# Nanobody mutations against an NlpE-like protein

A phenylalanine stands out at this site on the NlpE-like protein from Algoriphagus, set in a loop that runs from one cysteine to another. Neighboring loops and strands complete the surface facing the binder, a 112-residue nanobody. All structures and outcomes here are computed predictions, and none has been checked by experiment.

Target sequence: MKNSLLIAVIAVIFFSCEKIDEPEILGTYTYIPEGCDPEANPEFGCASTLTLSPDGVADILPSGDIIFRTTFKIRGEKIIVAKADEVIDQFVFRYIDNSTLKNERDGGLWVK

Starting nanobody: EVQLVESGGGLVQAGGSLRLSCVASGIISSFDNAAWYRQPPGNERDWVATIYSDRIKYADSVKGRFTVSRDNAKNTLYLQMNSLEPEDTATYYCWDQFVMIWGQGTLVTVSS

Folding the sequences together gives this model.
């Protein structure tokens, strides 16, 4: 079969199968900025975390021990974490795989 | 609106010094988790230094020449740059981890 329409249909099906599956991305992702050594001062957290939970719940720990609760939604290959507070703005992450998200603002990798 | 504004950049001859400032507005920041980065023209952003709590770490390329400090009364983070080299030419950015934002940057040009 040399029909270009048939080839296009097959390609669309493959792209649909690679969309983010929400249950697979749940969990806690950690970002360690350069210069951060969590072991050197365990009482003062310099790592950030993002916890994705069922029903679109997101928890953000930017640093230290103050956690902000907000929501997330999946849009194509992106995970959009809504503004949590007047201080904590929206995050847009690019899905890399089920254990790795890339922050679009600065390219930081947040790893489960 | 929370913002970081860098200043103090400019043109300086090799061997010279500059002091950069990063002023937070819209919040009072203690700069307990903060960093300086730089982006040389046409290149990727490089890490310069990080402060977390009372610890400061420097990239090897600037160690001994650059010093990070802060003045909480002025809501300001500083980068003192001594013995500048042409390779230090870049746009310098401050980053505050708690609010997870970047400044707009200040250009430093070091002429030989």
């Amino acid at each position: 079969m040399k029909n270009s329409l048939l080839i296009a249909v097959i390609a669309v099906i493959f792209f649909s199968c690679e969309k983010i599956d929400e249950p697979e991305i749940l969990g806690t992702y950690t970002y360690i900025p350069e210069g951060c050594d969590p072991e050197a001062n365990p009482e003062f957290g310099c790592a950030s975390t993002l916890t994705l939970s069922p029903d679109g719940v997101a928890d953000i720990l930017p640093s230290g021990d103050i956690i902000f609760r907000t929501t997330f939604k999946i849009r194509g290959e992106k995970i959009i974490v809504a503004k949590a507070d007047e201080v904590i703005d929206q995050f847009v992450f690019r899905y890399i795989d089920n254990s790795t998200l890339k922050n679009e603002r600065d390219g930081g990798l947040w790893v489960k | 609106e929370v913002q970081l504004v860098e200043s103090g950049g400019g043109l300086v001859q090799a061997g010279g010094s500059l002091r950069l400032s990063c002023v937070a507005s819209g919040i009072i920041s203690s700069f307990d988790n903060a960093a300086w980065y730089r982006q040389p023209p046409g290149n990727e952003r490089d890490w310069v230094a990080t402060i977390y709590s009372d610890r400061i770490k420097y990239a090897d390329s600037v160690k001994g020449r650059f010093t990070v400090s802060r003045d909480n009364a002025k809501n300001t983070l500083y980068l003192q740059m001594n013995s500048l080299e042409p390779e230090d030419t870049a746009t310098y950015y401050c980053w505050d981890q708690f609010v997870m934002i970047w400044g707009q940057g200040t250009l430093v040009t070091v002429s030989s």

Numbering is sequential along each chain, not by an antibody scheme. Each trial is made on, and compared with, the template: the best design up to that point.

## N to Y at position 33 and R to T at position 55

Q: Binder N33, in CDR1, rests on target F44 and S63 and hydrogen-bonds to the G45 backbone. Binder R55, in CDR2, lies against target A40 and bonds to its backbone. What if they become tyrosine and threonine?

A: The pair is predicted to strengthen binding and is carried forward. Y33 spreads over target F44, C46, S63 and G64, while T55 hydrogen-bonds to target N41. Broader packing and a new polar partner may both help, but neither mutation can be credited alone.

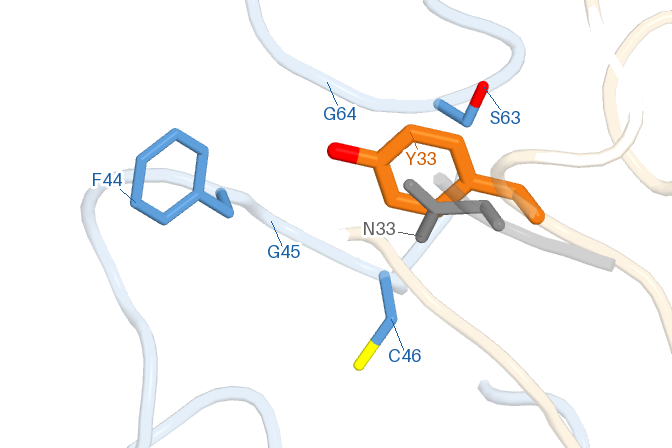
N to Y at position 33 near target F44, C46, S63 and G64, with the old side chain gray, the new one orange and target residues blue. In every panel, a dashed line is a polar contact in that particular model; the discussion ignores those that don't recur across predictions.

## Y to T at position 52

Q: Binder Y52, in CDR2, lies against target N41 and C46. How does threonine fare there?

A: It is expected to reduce affinity sharply, and the template is unchanged. No reliable complex emerges, so one can only infer that a short, branched side chain cannot fill the ring's space.

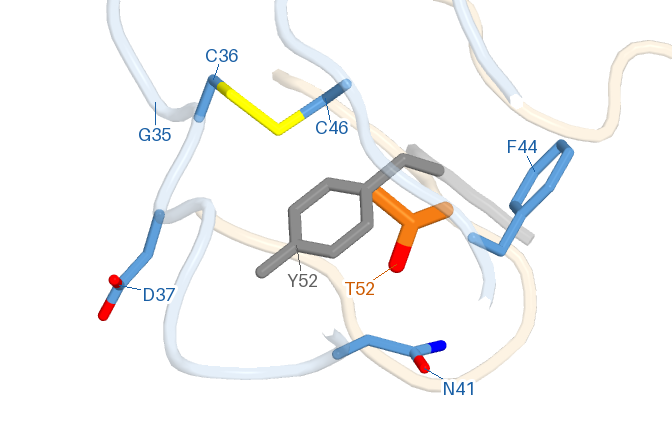
Y to T at position 52, with target C36, N41 and C46.

## M to W at position 100

Q: Binder M100, in CDR3, nestles against target P62, F91 and W110. What does tryptophan do there?

A: On this template it is predicted to be strongly deleterious, and it is dropped. The nanobody's placement becomes uncertain, leaving no contacts to explain why.

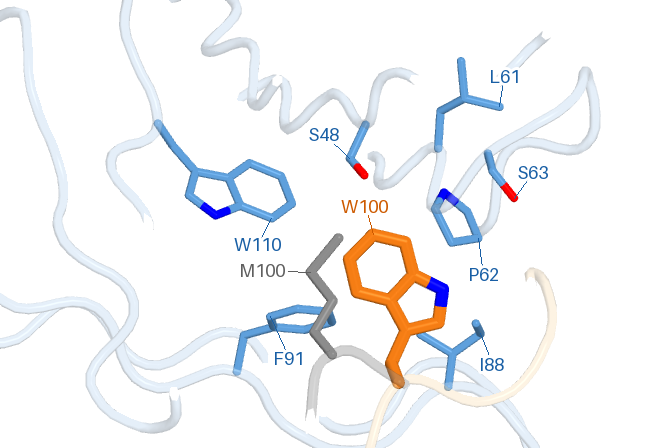
M to W at position 100, with target P62, F91 and W110.

## Y to R at position 33

Q: Binder Y33 covers target F44, C46, S63 and G64. What happens with arginine?

A: Binding is predicted to weaken greatly, so tyrosine stays. R33 touches target F44 and S63 and bonds to the F44 backbone, but leaves C46 and G64. Despite some gains in and just beyond CDR3, binder K57 and W95 lose contacts. A flexible, charged chain probably suits this uncharged patch poorly.

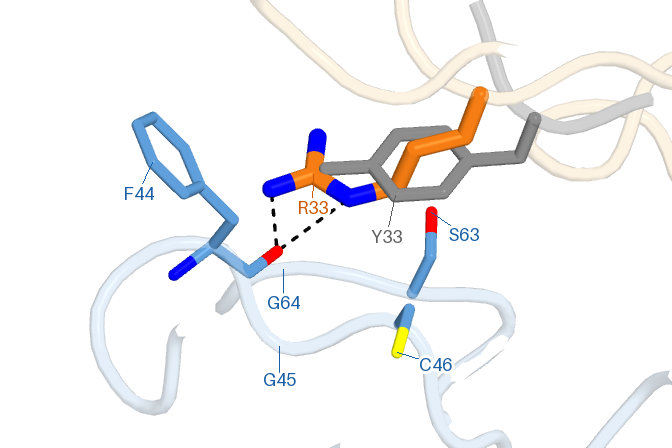
Y to R at position 33, with target F44, C46, S63 and G64.

## S to P at position 53

Q: Binder S53, in CDR2, leans on target F44. What is the effect of proline?

A: The mutation is predicted to be roughly neutral and is not kept. P53 only grazes target F44. Binder Y33 gains target G45 while binder T50 loses target G35, changes that may offset each other.

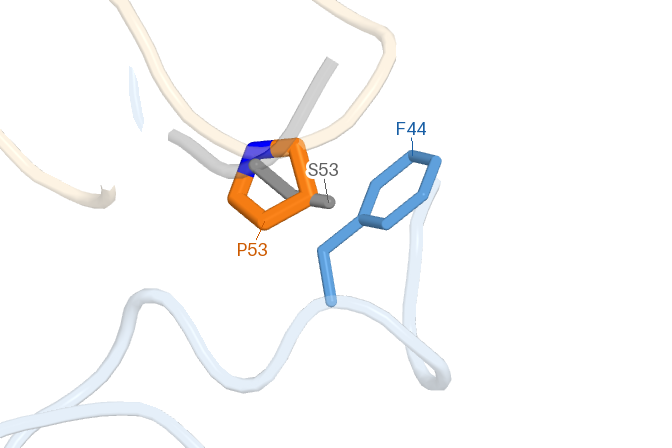
S to P at position 53, beside target F44.

## S to G at position 53

Q: What if the same serine, lying against target F44, becomes glycine?

A: Glycine is expected to enhance affinity and joins the template. It scarcely touches target N41 and F44, but binder Y52 now hydrogen-bonds to the target D37 backbone and, through its own backbone, to N41. Binder Y33 also reaches target G45, as it does with proline. Glycine's small size and flexibility probably let neighboring Y52 settle into place.

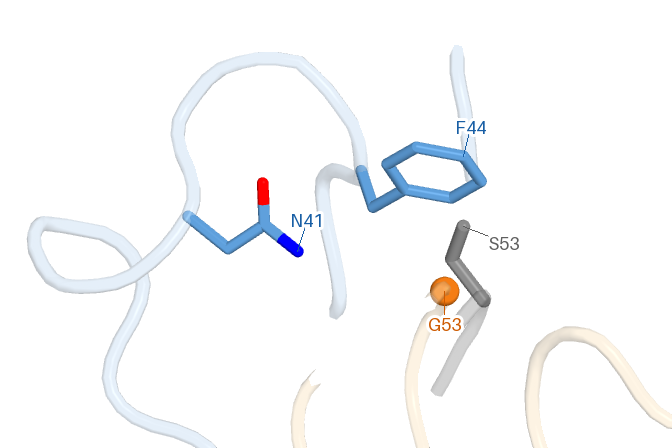
S to G at position 53, with target N41 and F44.

## T to G at position 55

Q: Binder T55 hydrogen-bonds to target N41. How does glycine do at this CDR2 position?

A: A large loss of affinity is predicted, and threonine remains. G55 makes no lasting contact, binder D54 loses its bond to target N41, and binder Y52 loses its bonds to D37 and N41. The threonine seems to support a polar network beyond its own contact.

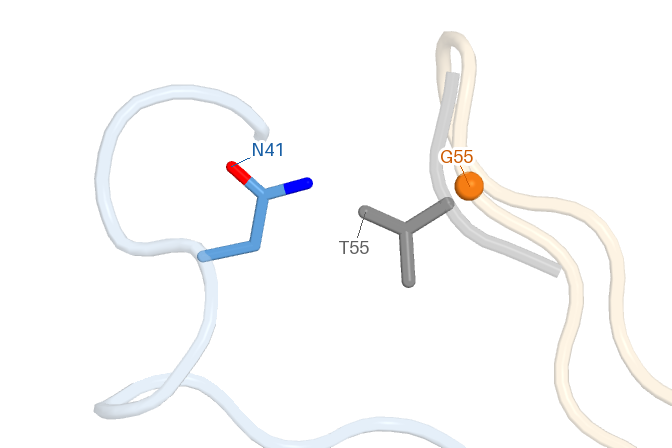
T to G at position 55, beside target N41.

## Y to L at position 52

Q: Binder Y52 now sits against target C36, N41 and C46, with hydrogen bonds to D37 and N41. What does leucine do?

A: It is predicted to weaken binding severely and is discarded. The complex cannot be modelled with confidence, which hints that hydrophobic bulk alone is not enough here.

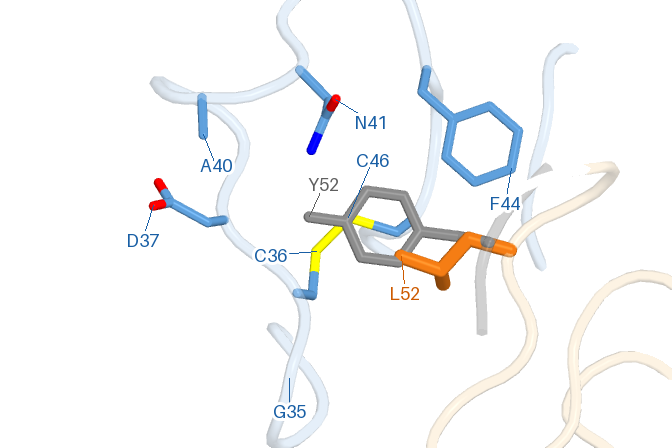
Y to L at position 52, with target C36, D37, N41 and C46.

## I to L at position 101

Q: Binder I101, in CDR3, just brushes target R105. What happens with its isomer, leucine?

A: The swap is predicted to be about neutral, and isoleucine stays. L101 rests more fully on target R105, but this extra contact apparently adds little.

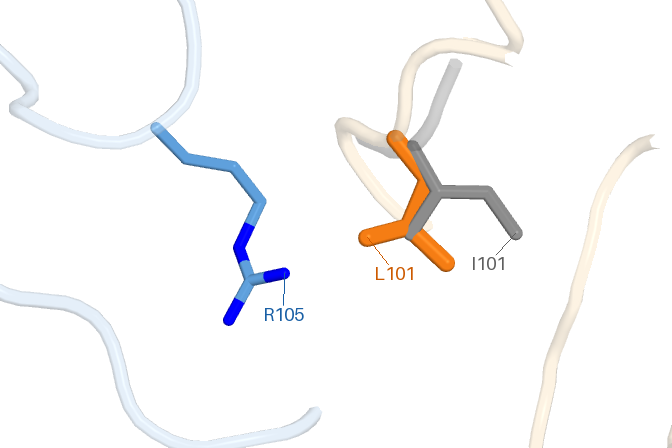
I to L at position 101, beside target R105.

## V to S at position 99

Q: Binder V99, in CDR3, makes only glancing contact with target V87 and R105. What does serine do?

A: Serine is predicted to be beneficial and enters the template. S99 itself only skims target V87 and I88. In the binder's framework, R45 gains a bond to the target D106 backbone and W102 meets target R105, while binder F98 leaves target I88. A small polar residue may suit a spot with little to bury and let the loop shift.

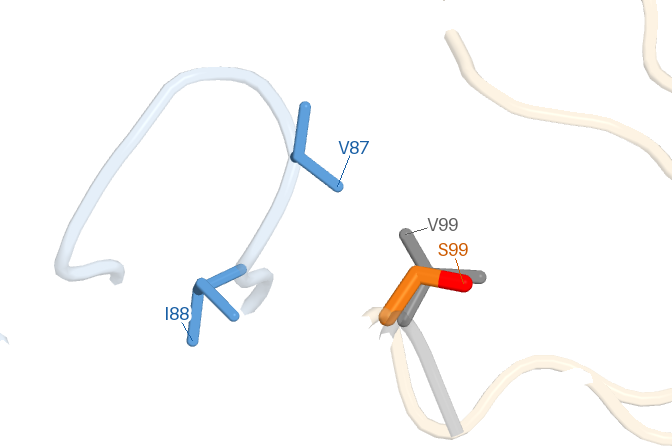
V to S at position 99, with target V87 and I88.

## Y to F at position 33

Q: Binder Y33 spans target F44, G45, C46, S63 and G64. What follows from removing its hydroxyl?

A: Affinity is expected to fall steeply, so the template keeps tyrosine. F33 retains only target F44 and C46, and binder Y37, R45 and D54 lose their bonds to target E34, D106 and N41, respectively. Although Y33 shows no hydrogen bond to the target, its hydroxyl may provide the reach toward S63 and G64 that seats the nanobody.

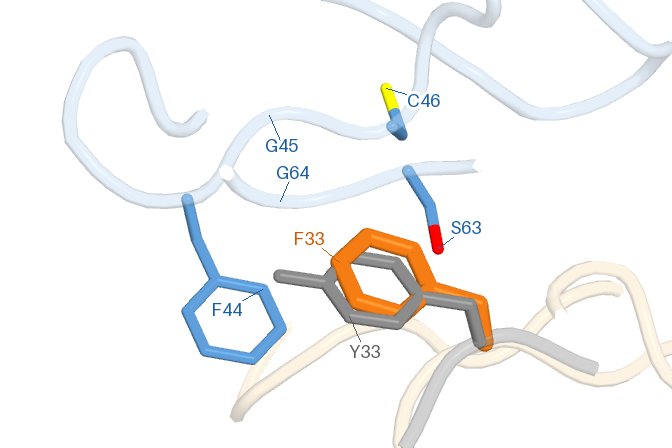
Y to F at position 33, with target F44, G45, C46, S63 and G64.

## Y to L at position 52, with S99 present

Q: Binder Y52 still contacts target C36, D37, N41 and C46. How does leucine fare on the updated template?

A: It is again predicted to be highly deleterious and is set aside. This time there is a pose to read: L52 touches only target C46. Binder F98 regains target I88, but binder Y37, W47 and T50 lose contacts with target E34 and G35. Leucine probably lacks the length and polar tip to hold this loop.

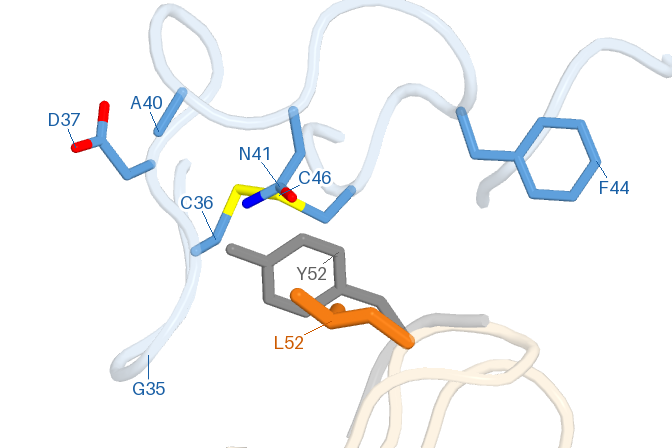
Y to L at position 52, with target G35, C36, D37, N41 and C46.

## W to F at position 95 and M to Q at position 100

Q: In the binder's CDR3, W95 lies on target Y31 and P33, and M100 on target F91 and W110. What if they become phenylalanine and glutamine?

A: Together they are predicted to weaken binding greatly, and neither is kept. F95 loses target P33 and hardly reaches Y31. Q100 keeps methionine's partners and bonds to target S48, yet binder Y37, R45 and D54 lose their bonds. The smaller ring, the polar amide among aromatics, or both could be responsible.

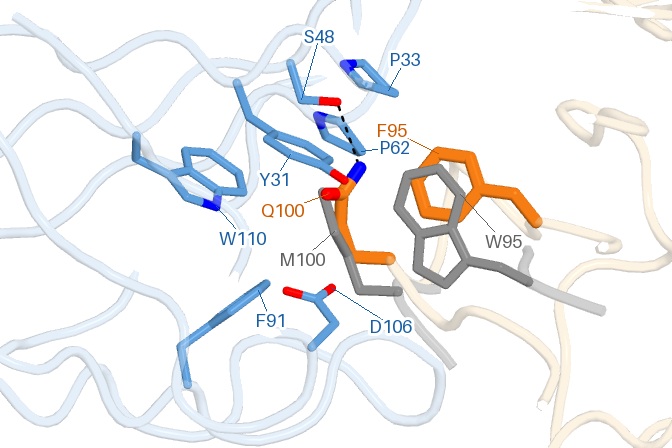
W to F at position 95 and M to Q at position 100, with target Y31, P33, S48, F91 and W110.

## Y to K at position 33

Q: Binder Y33 bridges target F44 to C46 on one side and S63 and G64 on the other. What about lysine?

A: Lysine is expected to reduce affinity by a wide margin and is not adopted. K33 reaches target G45, C46 and S63 but misses F44 and G64. Binder D54 and T55 lose their bonds to target N41, and binder F98 leaves target P62. Like arginine, lysine seems to offer length without the necessary flat face.

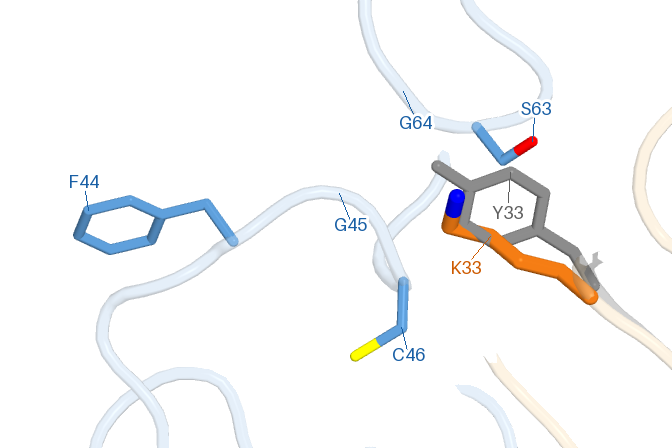
Y to K at position 33, with target F44, G45, C46, S63 and G64.

## Y to K at position 52

Q: What does lysine do in place of binder Y52, which rests on target C36, N41 and C46 and bonds to D37 and N41?

A: The prediction is much weaker binding, so Y52 stays. No dependable pose results; placing a charge against the target's cysteines may be costly.

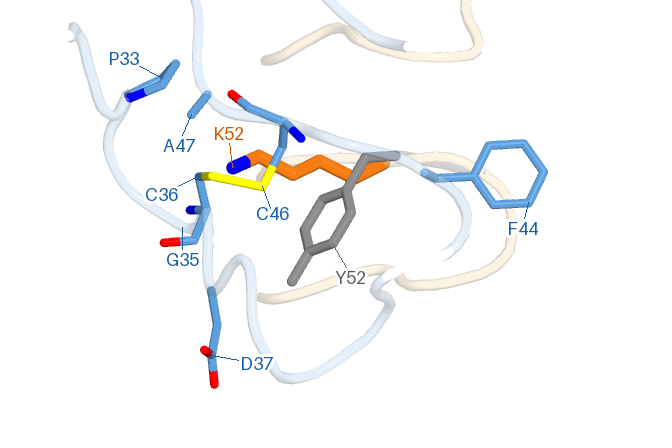
Y to K at position 52, laid onto the earlier design's pose, with target C36, D37 and C46.

## Y to H at position 52

Q: Histidine is a smaller, polar aromatic. How does it do in binder Y52's place among target C36, D37, N41 and C46?

A: It is predicted to be strongly deleterious, and the template stands. H52 keeps target C36 and C46 but loses D37 and N41. Binder W47, T50 and D54 also lose contacts along that loop, though binder F98 gains target I88. The ring is probably too short to bond as tyrosine does.

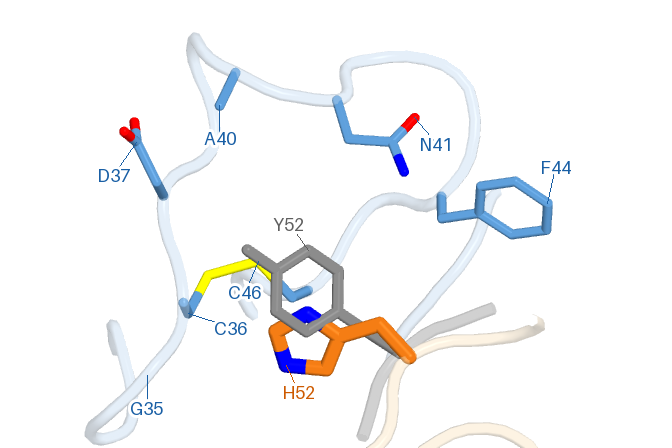
Y to H at position 52, with target C36, D37, N41 and C46.

## M to W at position 100, with G53 and S99 present

Q: Binder M100 now touches target F91 and W110. What does tryptophan do in this setting?

A: Here it is expected to enhance affinity, and it becomes part of the template. W100 fits against target Y31, S48, P62, F91 and W110, bonds to D106, and bonds through its backbone to R105. Binder W95 gives up target Y31, and binder F98 gives up P62. The large ring appears to fill an aromatic pocket. Since the same mutation fares badly earlier, G53, S99 or both presumably help accommodate it.

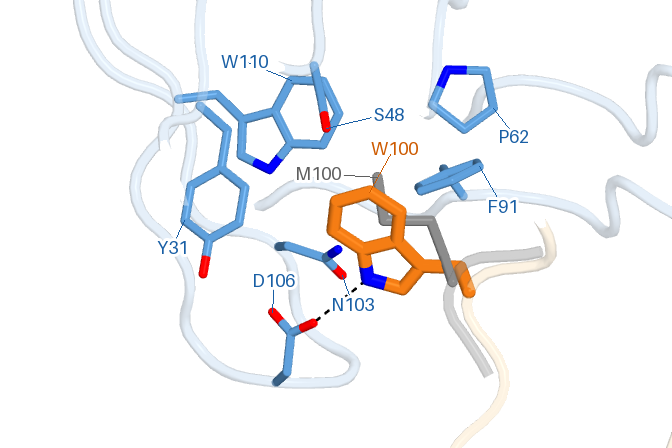
M to W at position 100, with target Y31, S48, P62, F91, D106 and W110.

## Y to D at position 52

Q: Binder Y52 keeps its contacts with target C36, D37, N41 and C46. What happens with aspartate?

A: A drastic weakening of binding is predicted, and the mutation is dropped. The model finds no convincing arrangement. A short, negative side chain is plausibly a poor match for this acidic loop.

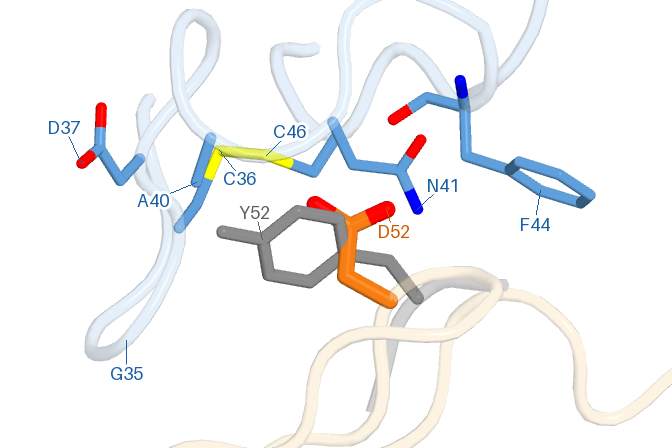
Y to D at position 52, laid onto the earlier design's pose, with target C36, D37, N41 and C46.

## Y to H at position 52, with W100 present

Q: On this template, how does histidine compare with binder Y52 and its contacts to target C36, D37, N41 and C46?

A: It is expected to reduce affinity, though less steeply than before, and tyrosine is retained. H52 touches target C36, F44 and C46 but lacks tyrosine's hydrogen bonds. Binder W47 and T55 also lose their bonds to target E34 and N41, respectively. A ring alone seems to preserve only part of the role.

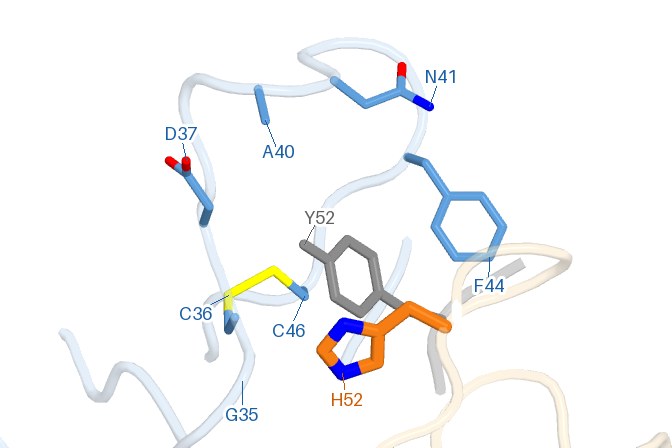
Y to H at position 52, with target C36, D37, N41, F44 and C46.

## What the target wants from a binder

The best design overall carries Y33, G53, T55, S99 and W100. It is predicted to bind far more strongly than the starting nanobody, with a confidently modelled interface.

Final nanobody: EVQLVESGGGLVQAGGSLRLSCVASGIISSFDYAAWYRQPPGNERDWVATIYGDTIKYADSVKGRFTVSRDNAKNTLYLQMNSLEPEDTATYYCWDQFSWIWGQGTLVTVSS

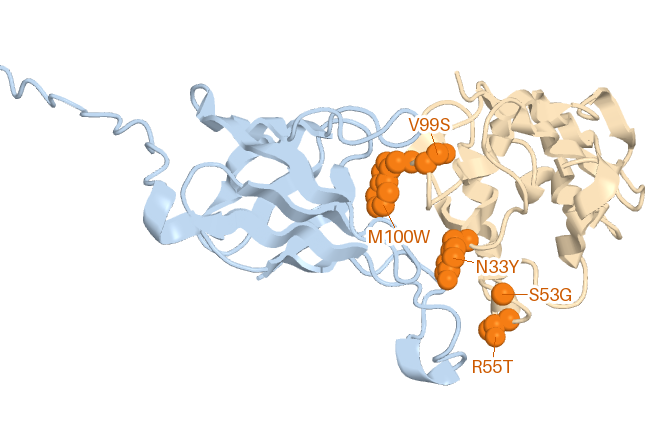
The whole final complex, with the target pale blue, the binder pale orange and side chains that differ from the start as orange spheres.

The predictions favor a pair of binder tyrosines on the target's cysteine-containing loop. Y33 lays a broad ring across target F44 to C46, S63 and G64, while Y52 covers C36 and C46 and bonds to D37 and N41. Nearby, they favor glycine at binder position 53 and a hydrogen-bonding side chain, here threonine, at 55.

In CDR3, they favor a small polar residue at 99 and, with G53 and S99 in place, tryptophan at 100 to fill the pocket by target Y31, F91 and W110. Position 101 accepts isoleucine or leucine. Binder W47 and T50 bond to the target E34 backbone, Q97 bonds to target C46, S48 and P62, and F98 rests on target F68 and V87, although no trial varies them.

The predictions argue against charged or shorter side chains at binder positions 33 and 52, even phenylalanine at 33. They also disfavor glycine at 55 and the combination of F95 with Q100. Finally, a bulky residue disfavored on one template may deserve another trial once the design around it changes.